# Side-chain replacements in a minibinder against an MmcQ/YjbR family protein

The target was an MmcQ/YjbR family DNA-binding protein from Algimonas.

Target sequence: MSVNTTTSDAHVHTVAIALTSAFMTEQWMGSHVYKVGDAERFKMFAILSPGQSKLTLKTASPDIADLLIQAGVAERNAHLPRGGWVALKLDLLSPDDVSERLTASHALVAATLPKVIQKKFGLD

Starting binder sequence: SLMKRIILAIIRALIRILDRLLDMVDEEYERRRREREARGETEETEELVRIFDRLDAIEQGLIDRKMGLAALEAQIEAQ

Here is the predicted structure of the unmutated complex.
């Protein structure tokens, strides 16, 4: 029987690049890094490790990250231990859940840009 | 091998240095935010925009270098 509560790498990609002013670069020996802005001015909002069923993204706070970890659907990313970042376990999360988290991460990161820059990219 | 151990030790030391620099950037962000809130400022001035923009660029450069080293560390360990 298929597992309806898992999320594919393809789903992550499709949702992430559809977000306003979002794009992807391959960095760090094969990671898919999703960024908001453009090539000259951007912030990273998600990191997909292809084939690893892990998606690192920003949550609203360290407390939210802790709740996701306690629920067993996420873990810390050792390289991003601060700021509410968490590695979601894609094999335990539905596509709708992952889409909501991607959308939230994009919005949180975009909100840290100066207002003038947010207006430039239509993020306000 | 000895060479592998030496290379990994160097990579790990560089990652630790980058983490300390990232902590310093985070501390600078928080310090400026708290000072702005204490003064009751709600407007973004051109000076504040430039300062946060510079801090963003520094943070992104440090993260990029750290993540590159972490990927290299993982690749070497897998060998």
């Amino acid at each position: 029987m298929s597992v309806n509560t898992t999320t594919s790498d393809a789903h992550v990609h499709t949702v992430a690049i559809a977000l306003t002013s979002a794009f992807m670069t391959e960095q760090w020996m094969g990671s898919h890094v999703y960024k908001v802005g453009d090539a000259e001015r951007f912030k990273m909002f998600a990191i997909l490790s292809p084939g690893q069923s892990k998606l690192t993204l920003k949550t609203a706070s360290p407390d939210i990250a802790d709740l996701l970890i306690q629920a067993g659907v996420a873990e810390r990313n050792a390289h991003l231990p601060r700021g509410g970042w968490v590695a979601l376990k894609l094999d335990l999360l539905s596509p709708d859940d992952v889409s909501e988290r991607l959308t939230a991460s994009h919005a949180l990161v975009a909100a840290t840009l100066p207002k003038v820059i947010q207006k430039k990219f239509g993020l306000d | 091998s000895l060479m592998k151990r030496i290379i990994l030790a160097i990579i790990r030391a560089l990652i630790r240095i980058l983490d300390r620099l990232l902590d310093m950037v985070d501390e600078e962000y928080e310090r400026r935010r708290r000072e702005r809130e204490a003064r009751g400022e709600t407007e973004e001035t051109e000076e504040l925009v430039r300062i946060f923009d510079r801090l963003d660029a520094i943070e992104q450069g440090l993260i990029d270098r750290k993540m590159g080293l972490a990927a290299l560390e993982a690749q070497i360990e897998a060998q």

All structures and binding outcomes described here were predicted by computation, and none was measured.

## Contacts with the target's loops

Variant D64E showed a predicted loss in affinity relative to the starting binder, which remained the current lead. In binder helix 2, D64 had hydrogen-bonded to target Q27 and W28, whereas the variant could not be placed reliably. Glutamate keeps the charge but adds a methylene, which may have pushed the carboxylate out of position.

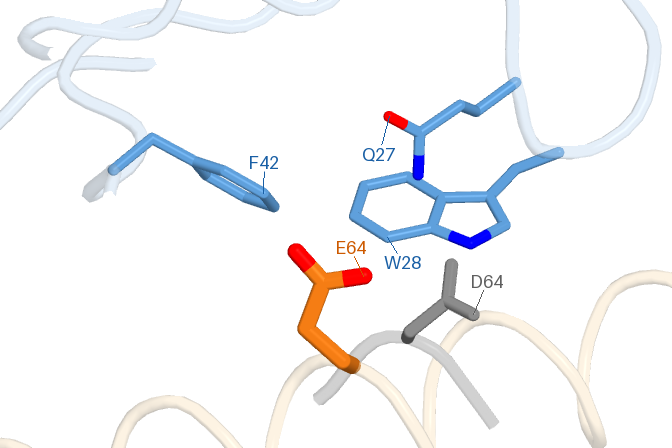
D64E beside target Q27, W28 and F42, with the old side chain in gray, the new one in orange and target residues in blue. In every panel, a dashed line is a polar contact in that particular model; some don't hold up in repeat predictions, and the text doesn't count them.

The E44F+M67V design was predicted to bind far more loosely than the current lead. Binder loop residue E44 had lain against target P114 and K115, hydrogen-bonding to the K115 backbone, while binder M67 had contacted target W28 and H79. No dependable binding mode emerged, and the effects of the two replacements could not be separated.

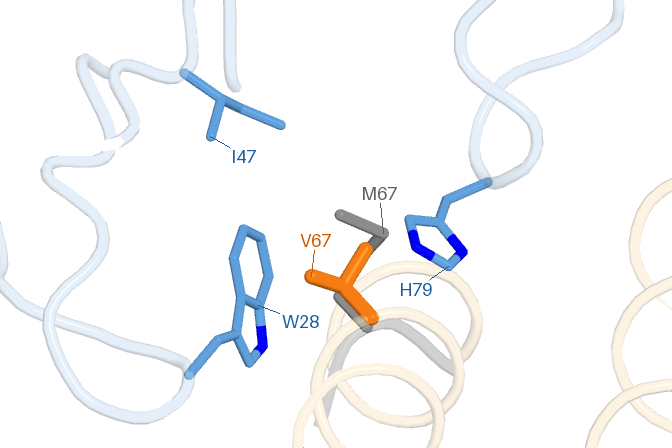
M67V with target W28, I47 and H79.

As a result of D26Y+A71L, predicted affinity decreased. Binder D26, in helix 1, had only grazed target R82, and A71, in helix 2, had rested against target W28 and M29. Both replacements added bulk, but the modelled complex was too uncertain to show where it went.

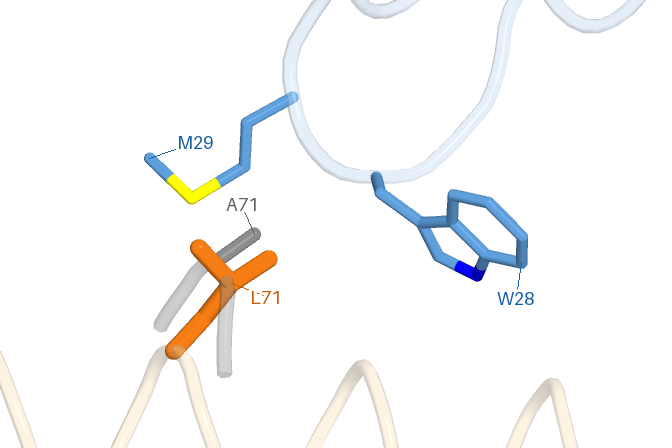
A71L with target W28 and M29.

Variant D19W gave a computed loss in affinity. Binder D19, in helix 1, had made marginal contact with target R82, and the tryptophan variant had no well-defined placement. Removing a negative charge near that arginine, or introducing a large ring, may have been unfavorable.

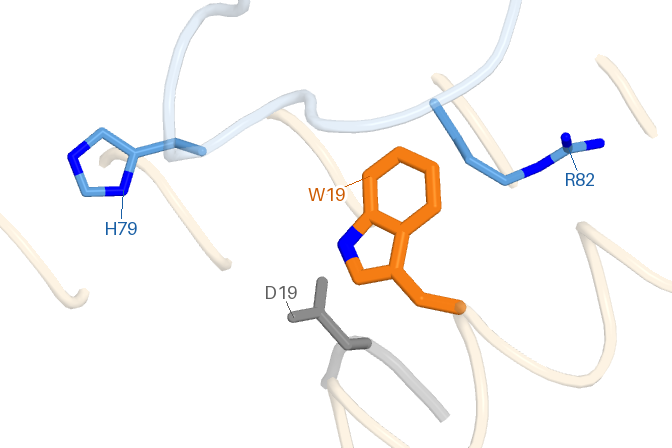
D19W with target H79 and R82.

Combining M67V+Q75W produced a looser predicted binder than the current lead. Binder M67 had met target W28 and H79, and binder Q75 had met target M29; their successors' contacts could not be assigned. Valine is shorter than methionine and less suited to a helix, although the tryptophan could equally have been responsible.

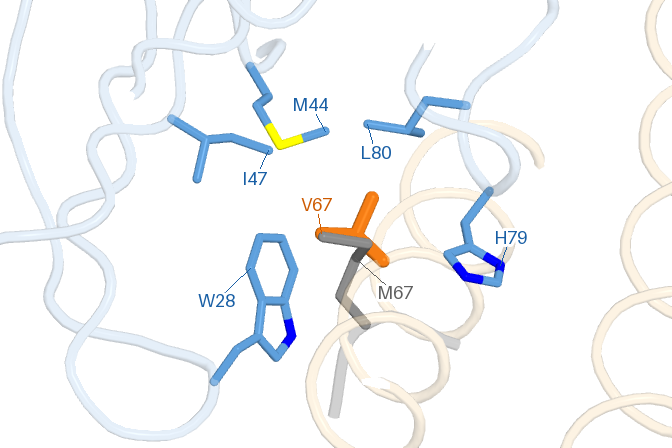
M67V with target W28, M44, I47, H79 and L80.

With K66P+A70V, predicted affinity fell sharply. Both original binder residues had touched target H79, and K66 had also hydrogen-bonded to its backbone. Although the design removed a positive charge close to target R82, it yielded no trustworthy complex. Proline probably distorted helix 2 and could not supply lysine's hydrogen bond, but its effect was not isolated.

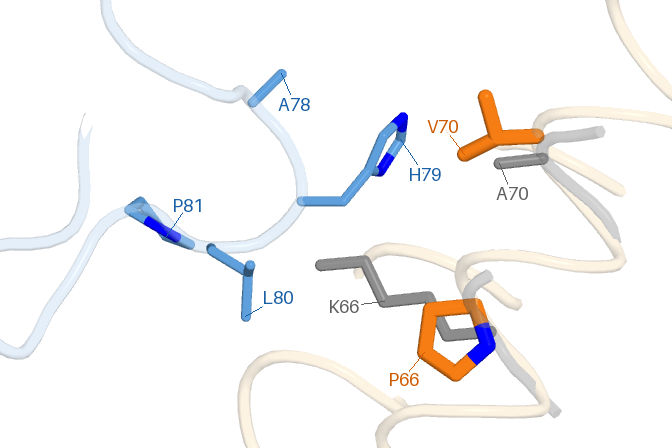
K66P+A70V with target A78, H79, L80 and P81.

Variant A71L, assessed alone, showed a predicted loss in affinity. The binder's alanine had fitted against target W28 and M29, whereas leucine left the binding mode unresolved, suggesting limited room there. This replacement was therefore unfavorable even without D26Y.

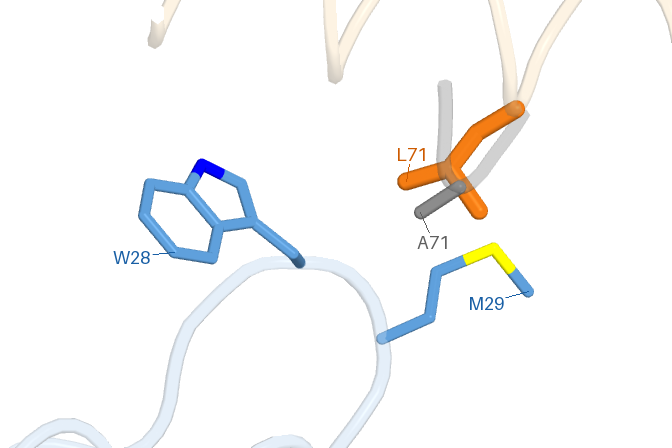
The single replacement A71L with target W28 and M29.

The G68Y design was predicted to bind far more tightly and became the current lead. Binder G68, in helix 2, had scarcely reached target W28, but tyrosine packed against both W28 and M29. Elsewhere, binder Q60 gained a hydrogen bond to the backbone of target M44. The ring plausibly covered hydrophobic surface that glycine had left open, and removing glycine may also have steadied the helix.

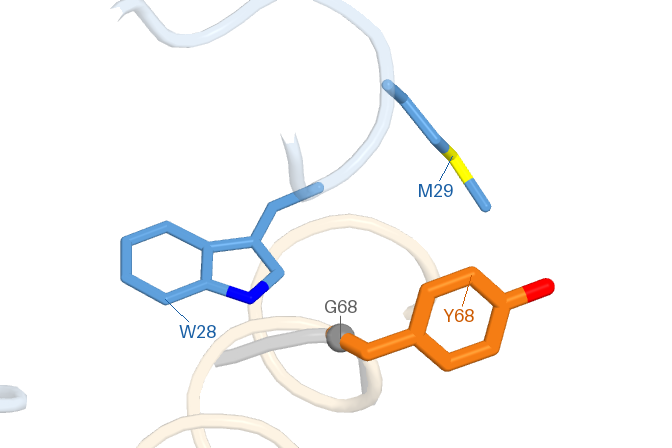
G68Y with target W28 and M29.

## The central contacts of binder helix 2

As a result of Q60E, computed affinity decreased relative to the current lead, now carrying G68Y. Binder Q60 had contacted target F42 and K43 and hydrogen-bonded to the M44 backbone. Glutamate retained only the F42 contact, and binder D56 also stopped packing against target R41. Unlike an amide, a carboxylate cannot donate a hydrogen bond, which may explain the lost backbone interaction.

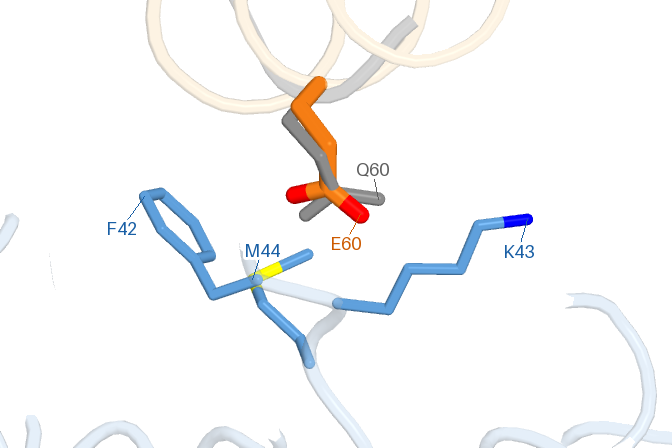
Q60E with target F42, K43 and M44.

Variant M67Y showed a large predicted loss in affinity. The binder's methionine had lain against target W28 and H79, and with tyrosine no reliable arrangement was found. A flexible, unbranched side chain may suit these two rings best, consistent with the earlier designs containing M67V.

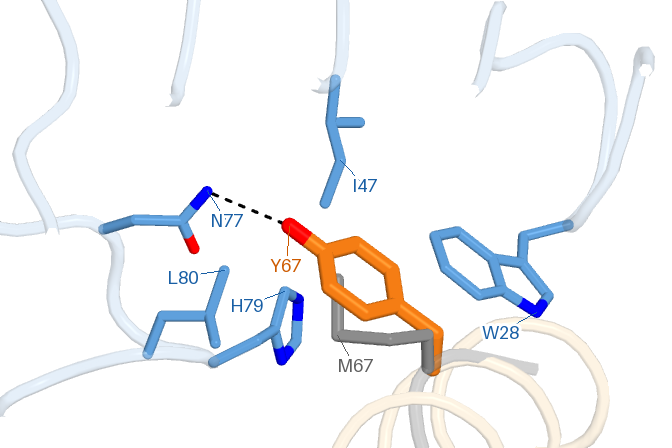
M67Y with target W28, I47, N77, H79 and L80.

The D64S replacement made a far looser predicted binder than the current lead. Serine kept hydrogen bonds to target W28 and packed against it, but lost aspartate's bond to Q27. Packing of binder D56 against target R41, and of binder Q60 against target F42, also disappeared. Together with D64E, this suggested that the site depended on both the length and the carboxylate of aspartate.

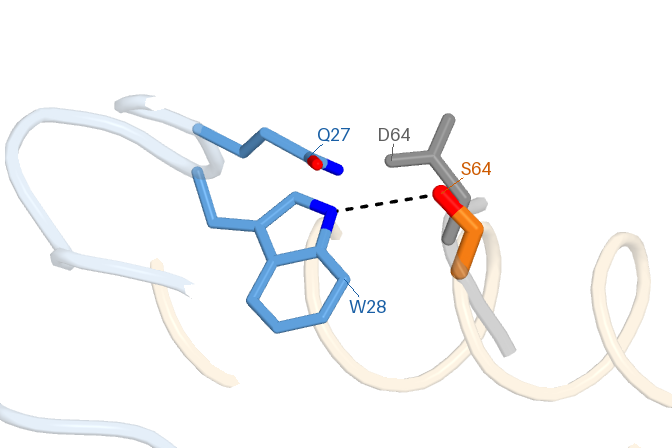
D64S with target Q27 and W28.

## The binder loop and adjoining helix 1

Following R36H, predicted affinity decreased. Neither arginine nor histidine at this helix 1 position contacted the target consistently. However, binder E44 lost its packing against target P114 and K115 and its hydrogen bond to the V116 backbone, so the replacement may have acted indirectly by shifting the binder's loop.

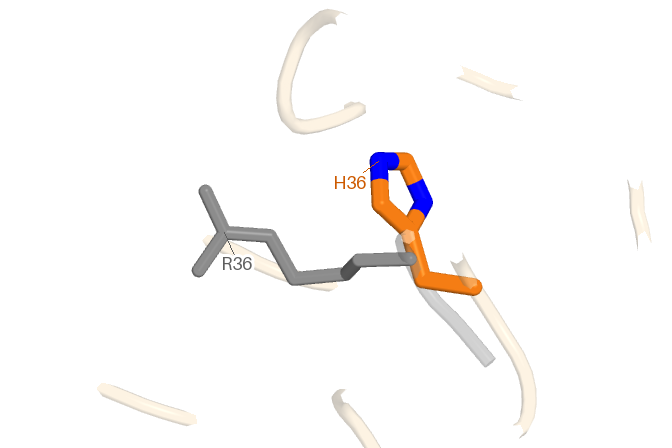
R36H, with the old binder superimposed on the new pose and no target residue near enough to be drawn.

Variant E41Q+E44Q gave a computed loss in affinity. Binder position 41 had no persistent target contact before or after. Binder E44 had engaged target P114 and K115 and the backbones of K115 and V116, and glutamine kept none of these interactions. Binder V49 also lost packing against target V116, as did binder D53 and D56 against target R41, although binder Q75 gained contact with target M29. Neutralizing the loop may have weakened its attraction to the region around target K115.

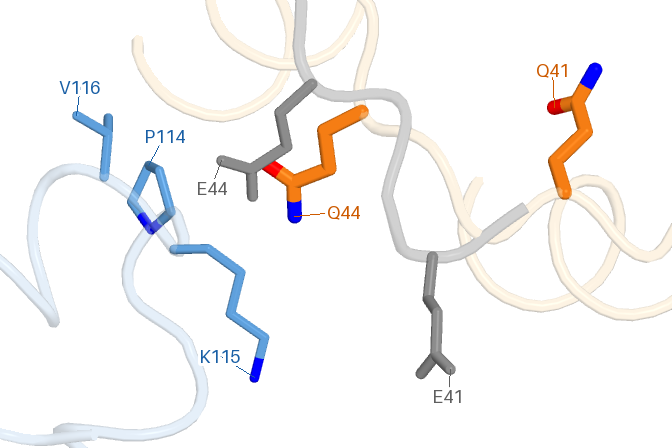
E41Q+E44Q with target P114, K115 and V116.

## The surface around target R41 and K43, and outlying contacts

The D56N design was predicted to bind more tightly and was carried forward as the current lead. Binder D56, in helix 2, had formed salt bridges with target R41 and K43. Asparagine instead hydrogen-bonded to K43 and the F42 backbone, while still lying against K43. Binder F52 gained contacts with target L113, P114 and I117, whereas binder Q60 and I63 lost their packing against target K43 and M44, respectively. An amide can both donate and accept hydrogen bonds, which may have suited this target strand better than charge pairing did.

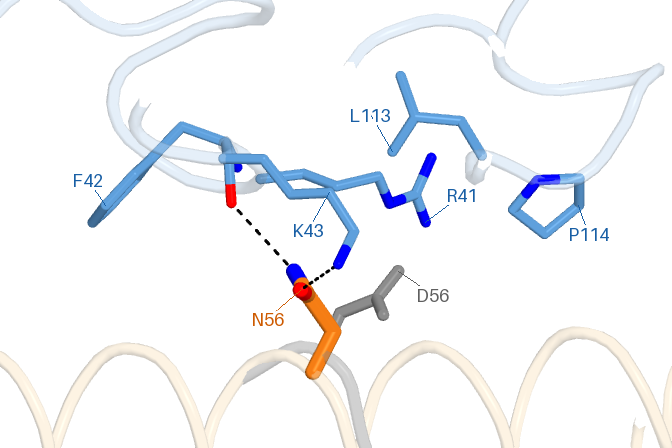
D56N with target R41, F42, K43, L113 and P114.

As a result of L22M+L72M, predicted affinity dropped steeply. Binder position 22 exchanged a glancing contact with target R82 for one with K43, and position 72 stayed against target M29. These local changes did not explain the result. Farther away, binder E44 lost its packing against target P114 and K115 and its bond to the K115 backbone. New contacts from binder D19, Y29 and I63 to target R82, V116 and M44, respectively, apparently did not compensate.

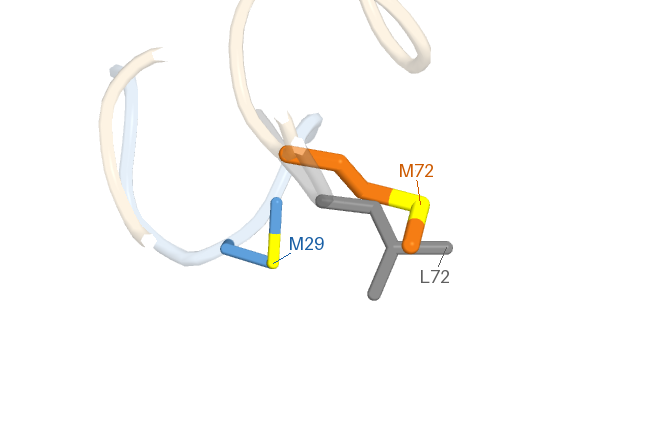
L72M with target M29.

Variant Y29V+F52D showed essentially no change in predicted affinity and was not retained. Binder Y29 had hydrogen-bonded to the backbone of target T112, whereas valine made no lasting contact. Binder F52 had lain against target K43, L113, P114 and I117, whereas aspartate only brushed P114. Binder Q60 and I63 regained contact with target K43 and M44, respectively, so either these gains offset the losses or the two aromatic residues had contributed little.

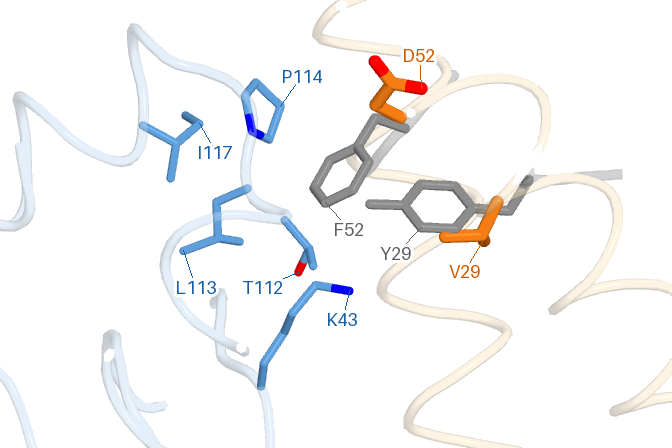
Y29V+F52D with target K43, T112, L113, P114 and I117.

The D53L+G61E design was a tighter predicted binder than the current lead and replaced it. Binder D53 had formed a salt bridge with target R41; leucine kept the packing against R41 and also reached target I117, which binder F52 no longer touched. Binder position 61 had no stable target contact in either form. Leucine may have matched the nonpolar surfaces of I117 and the arginine's stem, and glutamate may have stabilized helix 2 relative to glycine, but neither replacement was tested alone.

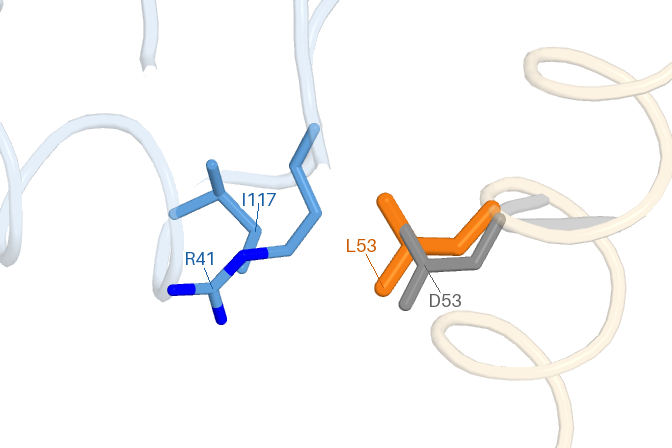
D53L with target R41 and I117.

## The interface as a whole

The best design overall carried D53L+D56N+G61E+G68Y. Its interface was modelled with confidence, and it was predicted to bind far more tightly than the starting binder.

Final binder sequence: SLMKRIILAIIRALIRILDRLLDMVDEEYERRRREREARGETEETEELVRIFLRLNAIEQELIDRKMYLAALEAQIEAQ

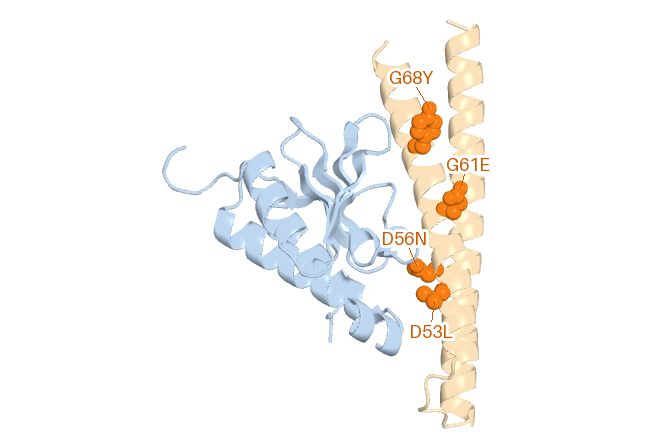
The final complex, with the target in pale blue, the binder in pale orange and side chains that differ from the start as orange spheres.

The predictions favored an interface carried mainly by binder helix 2. Around target Q27, W28 and M29, they preferred tyrosine at binder position 68, aspartate at 64 and a small alanine at 71, with flexible methionine at 67 spanning target W28 and H79. Along target F42 to M44, they favored neutral amides over carboxylates at binder positions 56 and 60. Leucine at 53, facing target R41 and I117, was favored jointly with glutamate at 61. Binder E44 held the target's P114 to V116 loop, and designs that lost these contacts had lower predicted affinity.

The predictions argued against lengthening or shortening binder D64, and against tyrosine at 67, leucine at 71 or tryptophan at 19. On the evidence of paired replacements only, they also disfavored proline at 66, valine at 67, methionines at 22 and 72, and removal of the negative charge at 44.